# Editing a minibinder against a six-bladed beta-propeller

The target is a six-bladed beta-propeller from a Gemmatimonadota bacterium.

Target sequence: MVDTVPKYQVGKVEGGEPYLFSRIAGTRQLSDGRVVVMDRASCELRFFGPEGTFLGLAGGEGEGPGEFTAGITGRCDLVPSPGIDTLRVFGRSGLSLFDDRGRFSHRSTVAWPGQYATHVAGVSGETVLVESQSASKSREEGISREPSAVDFALVELESGRVLWEGSFAGANTYTVWVTGGPAGRAVWSIPFDIHPDAAMGMDGFFLTLGEEAGPEILEYDILGRLRRVIRLAEPVLAPSSEKLDEYIELQITRQNIPDTSREAAFDGLRRRYAEMPLPTILPVFSRLLVDDAGWLWAELYRFAVARPARWLVFGPNGKGLGSVDMPPDLEVWQIGRDFVLGVWEDELGVEYVRRHALIGRSRDDAGESRPTSQPRSRTGGS

Starting binder: MKDYFQPYIIIVTPKGKEISFFWDKDYKKWYGIDENGEDYNKDSKKYILKDEFGIEYEVSLKE

Every structure and every effect on binding described here comes from computation, not from an experiment.

## Charged contacts and the first strand

Problem: What does E18D/D39E do to the starting binder?

Solution: Predicted binding is essentially unchanged. In strand 2, E18 forms salt bridges with the target's R139 and R185, while the shorter D18 reaches only R139. Loop residue 39 stays against the target's T73 but loses its bridge to R92. The lost bridges appear dispensable, and the starting design stays.

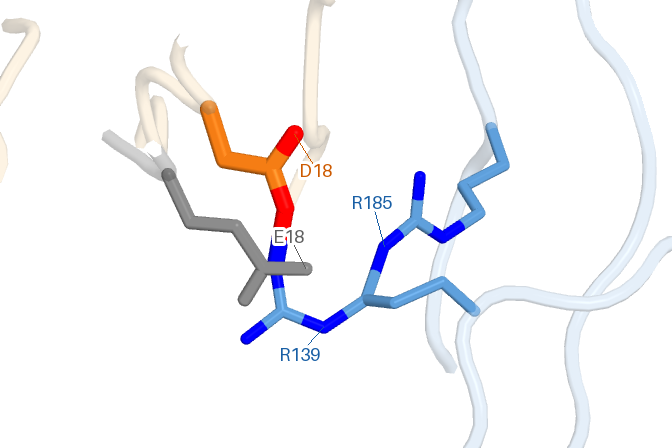
E18D near the target's R139 and R185, with the old side chain gray, the new one orange and target residues blue. Only one of the repeated predictions is pictured each time, with dashes for its possible hydrogen bonds; some don't hold up in repeat predictions, and the text doesn't count them.

Problem: How does Y8N/I9W, in strand 1, fare?

Solution: Predicted affinity falls sharply, and the mutant cannot be placed reliably. Originally, Y8 pairs backbone to backbone with the target's V187 and rests against it, while I9 touches A186. Asparagine favors strands less and tryptophan needs more room, so either might upset this pairing.

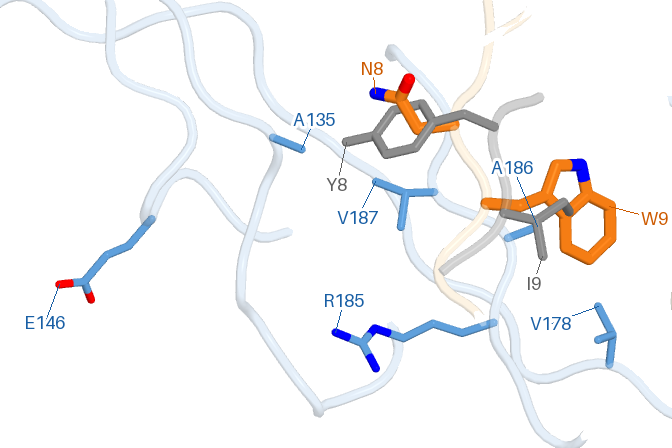
Y8N/I9W near the target's R185, A186 and V187.

Problem: What follows from V12L/D26E/I55R?

Solution: This is a poorer predicted binder, with an uncertain pose. V12 ordinarily hydrogen-bonds through its backbone to the target's A183, loop residue D26 bridges R23 and R40, and I55 in strand 5 grazes W188 and R272. Longer side chains may fit badly, and R55 could repel R272, but the cause is unresolved.

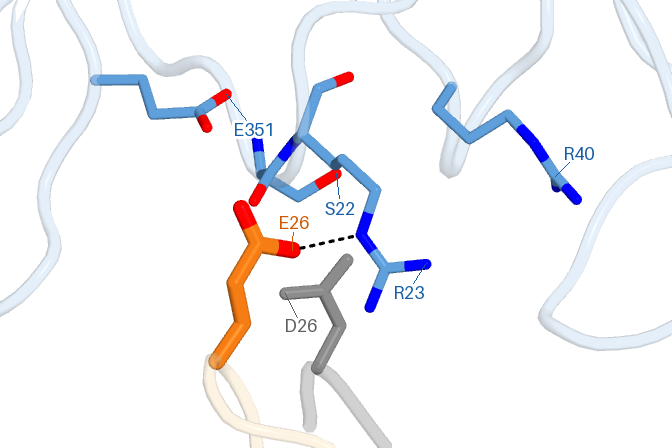
D26E beside the target's R23 and R40.

## Strand 1 and its surroundings

Problem: Where does I9L/D51E/L61A leave the design?

Solution: It scores below the starting design in predicted binding. L9 still touches the target's A186, but residue 51 in strand 4 loses hold of V176, and residue 61 in strand 5 leaves P182. The three effects cannot be separated.

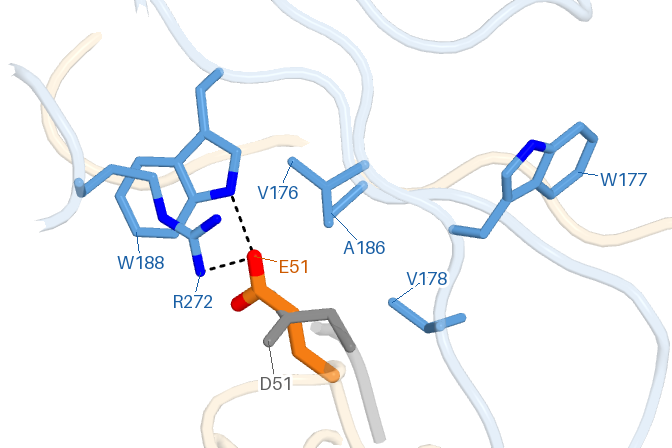
D51E near the target's V176, W188 and R272.

Problem: What about I9T/K25E/Y57E?

Solution: The predicted loss is large, and no trustworthy pose emerges. In the starting binder, I9 meets the target's A186, and Y57 in strand 5 covers V178 and A186. Polar replacements probably suit this nonpolar patch poorly. Any benefit from removing the loop's positive K25 from beside the target's R23 is hidden.

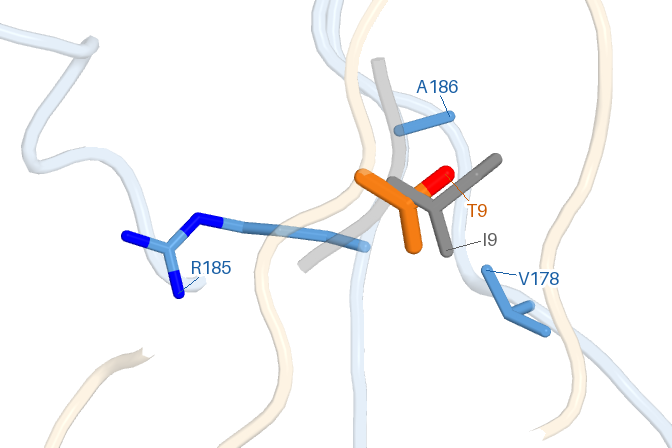
I9T near the target's V178, R185 and A186.

Problem: What does I9R do alone?

Solution: Predicted binding is reduced. R9 touches the target's A186 just as I9 does, so the contacts do not explain the drop. A compact, branched hydrocarbon plausibly suits this strand position better than a long, charged side chain.

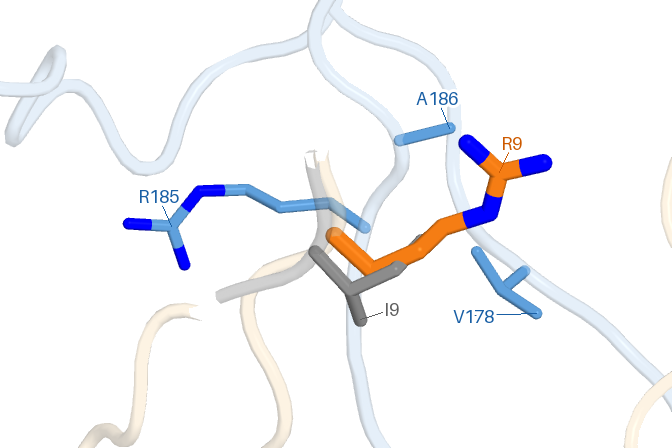
I9R with the target's V178, R185 and A186.

Problem: And I11K, further along the same strand?

Solution: Predicted affinity drops steeply, leaving the binding mode uncertain. I11 lies against the target's P182, between binder residues whose backbones bond to R185 and A183. Lysine may place a charge where water cannot easily reach it, or unsettle the strand.

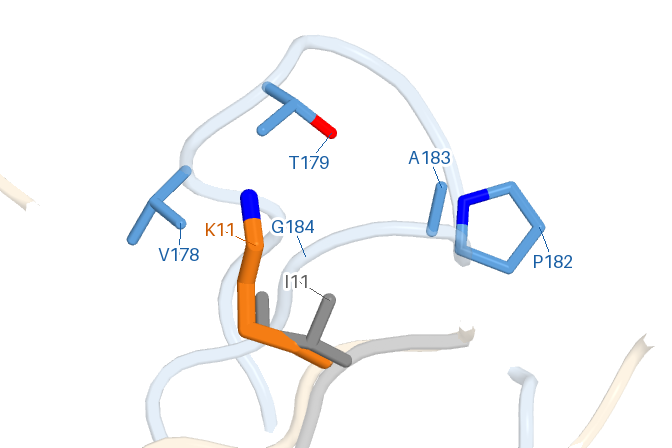
I11K near the target's V178, P182 and G184.

Problem: How does P7E/I11Y/I48A compare?

Solution: The mutant is a poorer predicted binder. E7, just before strand 1, keeps proline's contact with the target's W188 and adds a hydrogen bond to Q251. Y11 still meets P182, and residue 48 in strand 4 still only brushes T179 and G180. The binder's M1 gains contacts with R287 and E331, and D3 bridges R254, while D39 loses R92. These contacts offer no clear reason for the loss.

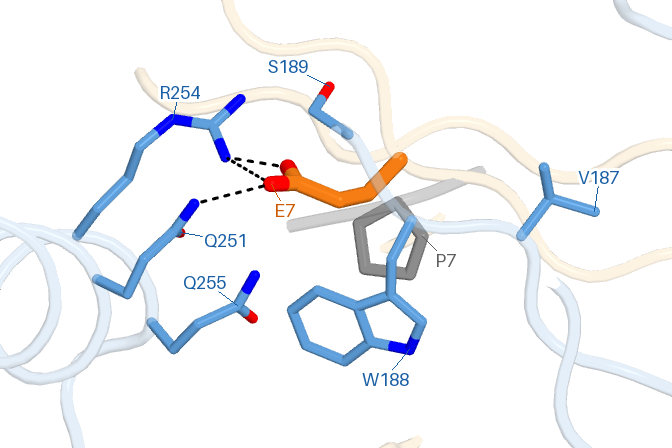
P7E near the target's W188 and Q251, with the old binder laid onto the new pose.

Problem: What happens with F5D/I9R?

Solution: Predicted affinity falls. In the opening loop, F5 rests on the target's Q251, whereas D5 touches and hydrogen-bonds to Y247. R9 remains on A186. Since I9R alone is already a predicted loss, F5D cannot be blamed, though it does not make up the deficit.

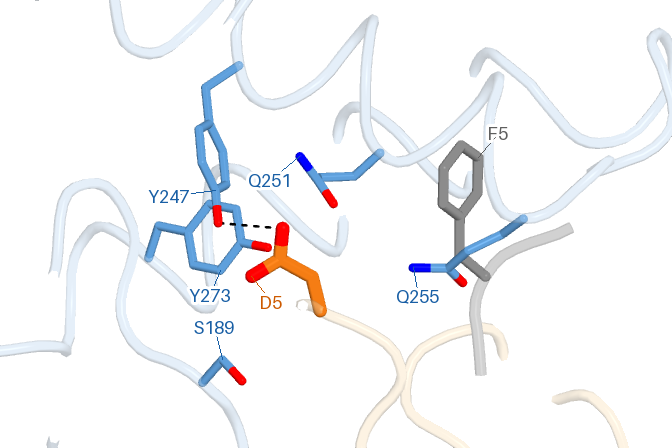
F5D near the target's Y247 and Q251, with the old binder laid onto the new pose.

## Strands 4 and 5

Problem: What is the effect of Y8R/Y47W/D51W?

Solution: Predicted binding stays about level, so the starting design remains the best so far. The pose shifts, and neither tryptophan in strand 4 finds a stable partner, giving up Y47's contacts with the target's G181 and P182 and D51's with V176. R8 preserves both the backbone bond and the packing with V187, suggesting that strand pairing matters more here than an aromatic ring.

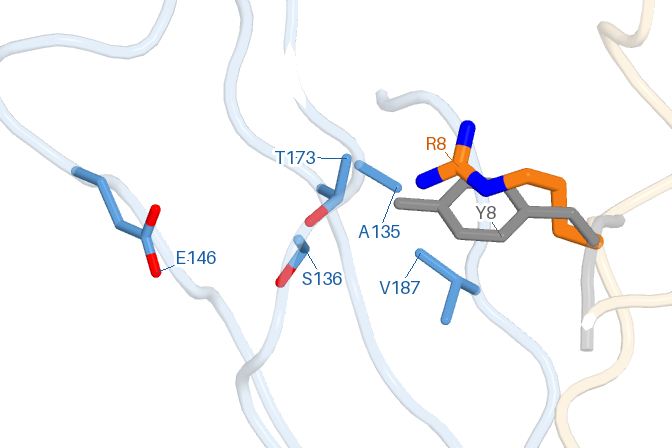
Y8R near the target's A135, E146 and V187.

Problem: How does L61N, near the binder's end, fare?

Solution: Predicted binding is improved, and this becomes the best design so far. L61 touches the target's P182, but N61 has no consistent partner. Elsewhere, the binder's Y57 gains contact with W188 and I10 loses contact with V187. The benefit may be indirect, perhaps a small resettling of the sheet.

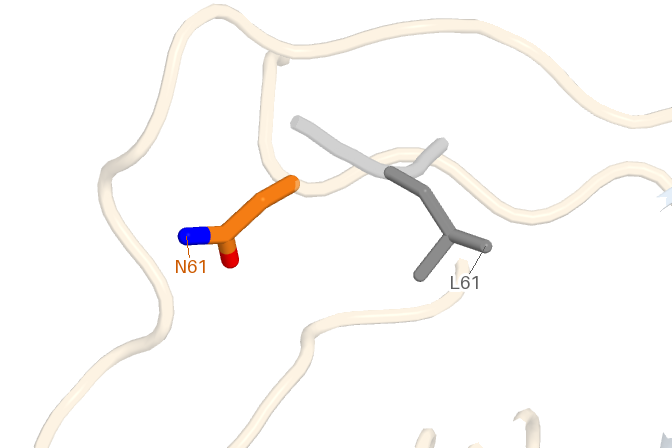
L61N, with the old binder laid onto the new pose and no target residue close enough to draw.

## The loops and neighboring strands

Problem: What does F5N/W30Y do on top of L61N?

Solution: Predicted affinity rises, and both edits are carried forward. In the L61N design, F5 lies against the target's Y247, L250, Q251 and R254, with a backbone hydrogen bond to Q255. N5 merely skims W188. Residue 30, in strand 3, hardly reaches I72 before or after. The lost contacts do not explain a gain, and neither edit can take sole credit.

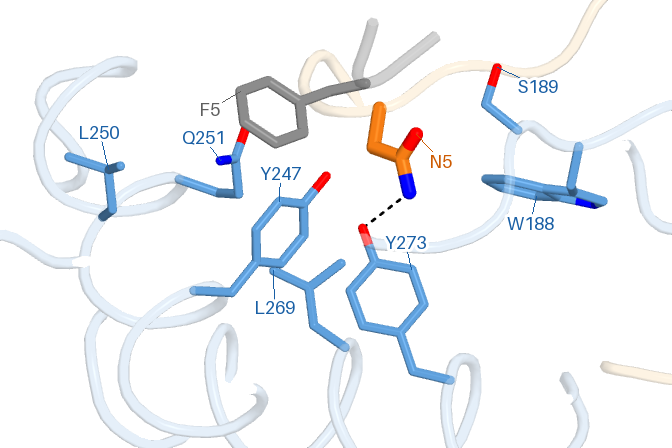
F5N near the target's W188, Y247, L250 and Q251.

Problem: How does D24M/G37V/I48S compare with the best design so far?

Solution: It scores far below it in predicted binding, without a dependable pose. D24, in strand 2, bridges the target's R40 and touches I72, and methionine cannot replace that charge. G37 only grazes Y116, and I48 only T179 and G180, though losing a flexible loop glycine or a strand-favoring isoleucine might harm the fold.

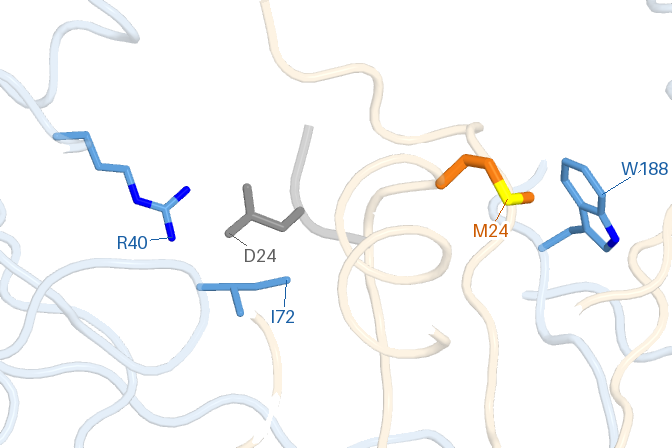
D24M near the target's R40 and I72, with the mutant laid onto the earlier design's pose.

Problem: What comes of N5W/L49H?

Solution: A large predicted loss, with a shifted pose. W5 reaches the target's Q255 and L269, and the binder's V12 gains packing on A183. In strand 4, however, H49 keeps V178 but loses leucine's contact with G181, K50 loses its backbone bond to T179, and D51 leaves V176. The binder's E52 also moves away from the like-charged E141. Polar histidine may loosen this strand, or the bulky tryptophan may displace the binder.

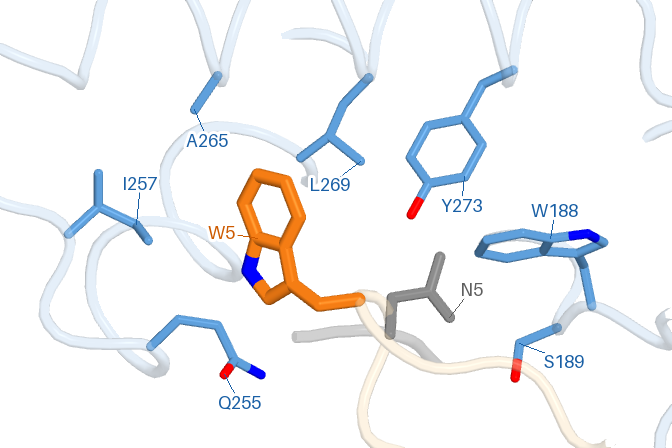
N5W near the target's W188, Q255 and L269.

Problem: What does S20V/K29E/F53S do?

Solution: This mutant is a better predicted binder and becomes the best design so far. In strand 2, V20 packs against the target's A135, which serine scarcely reaches. Residue 29, in strand 3, stays on I72. Loop residue S53 swaps phenylalanine's packing on R272 for a hydrogen bond and touches L269. Elsewhere, the binder's K25 bridges E331, N5 meets R254 and V12 meets A183, while I11 leaves P182. Both the nonpolar fit and the new polar bonds may contribute.

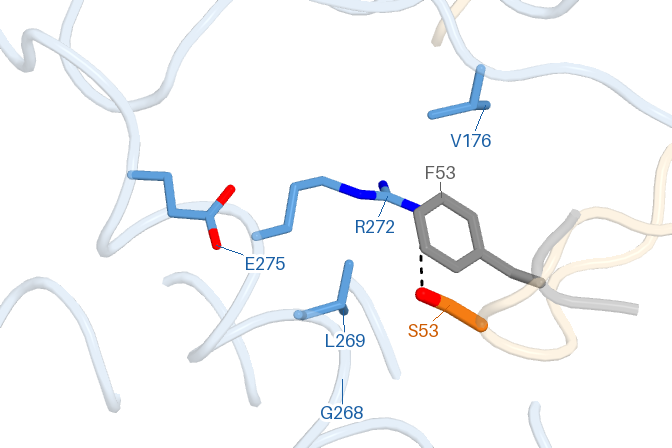
F53S near the target's L269 and R272.

Problem: What is the result of Y27F/Y30Q?

Solution: Predicted binding is greatly reduced. Loop residue Y27 nestles among the target's R23, R40, G71 and I72 and hydrogen-bonds to the G71 backbone. F27, lacking the hydroxyl, keeps no lasting contact, while Q30 still just brushes I72. The pose shifts: the binder's V20 leaves A135, N5 trades R254 for S189, and K25 exchanges its E331 bridge for a spot near the positive R23. The hydroxyl may anchor this loop, although Y30Q could also contribute.

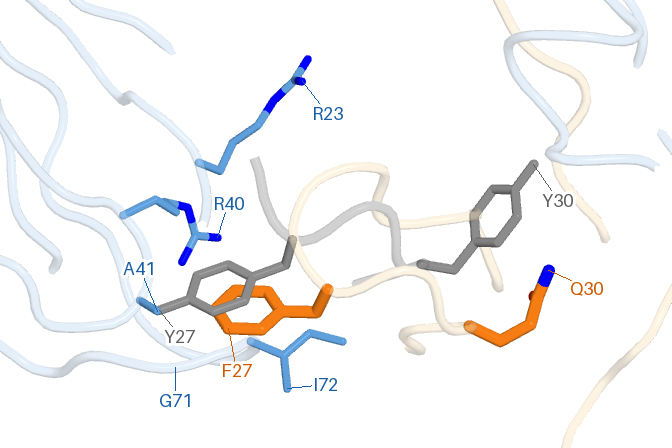
Y27F/Y30Q near the target's R23, R40, G71 and I72.

## The whole interface

The best design overall carries F5N/S20V/K29E/W30Y/F53S/L61N. It is a far better predicted binder than the start, and its interface is modelled with confidence.

Final binder: MKDYNQPYIIIVTPKGKEIVFFWDKDYKEYYGIDENGEDYNKDSKKYILKDESGIEYEVSNKE

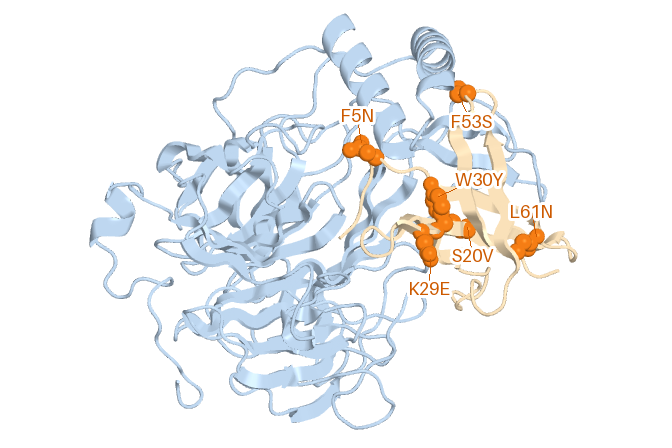
The final complex, with the target pale blue, the binder pale orange and side chains that differ from the start as orange spheres.

The predictions favor a binder that pairs its backbone with the target's exposed strand and adjoining loop: binder residues 8, 10 and 12 with V187, R185 and A183, and residue 50 with T179. Around these bonds they favor hydrophobic side chains, with isoleucine at 9 and 11, leucine at 49 and tyrosine at 57 over the stretch from V178 to W188. Positive charge at 9 or 11 is best avoided, although position 8 appears to accept it.

At the target's R23, R40 and G71, the models favor keeping the binder's D24 and D26 for charge and Y27 for its ring and hydroxyl, though each is changed only alongside other edits. The best design also offers a small hydrophobe at 20 for A135 and a small hydrogen-bonding residue at 53 for R272.

Positions 5 and 61 do well in the predictions with asparagine, and the salt bridges from the binder's E18 to R185 and D39 to R92 look optional. Extra bulk or extra contacts alone bring no reliable predicted gain, so the edits to avoid are those that put the strand pairing or the Y27 loop at risk.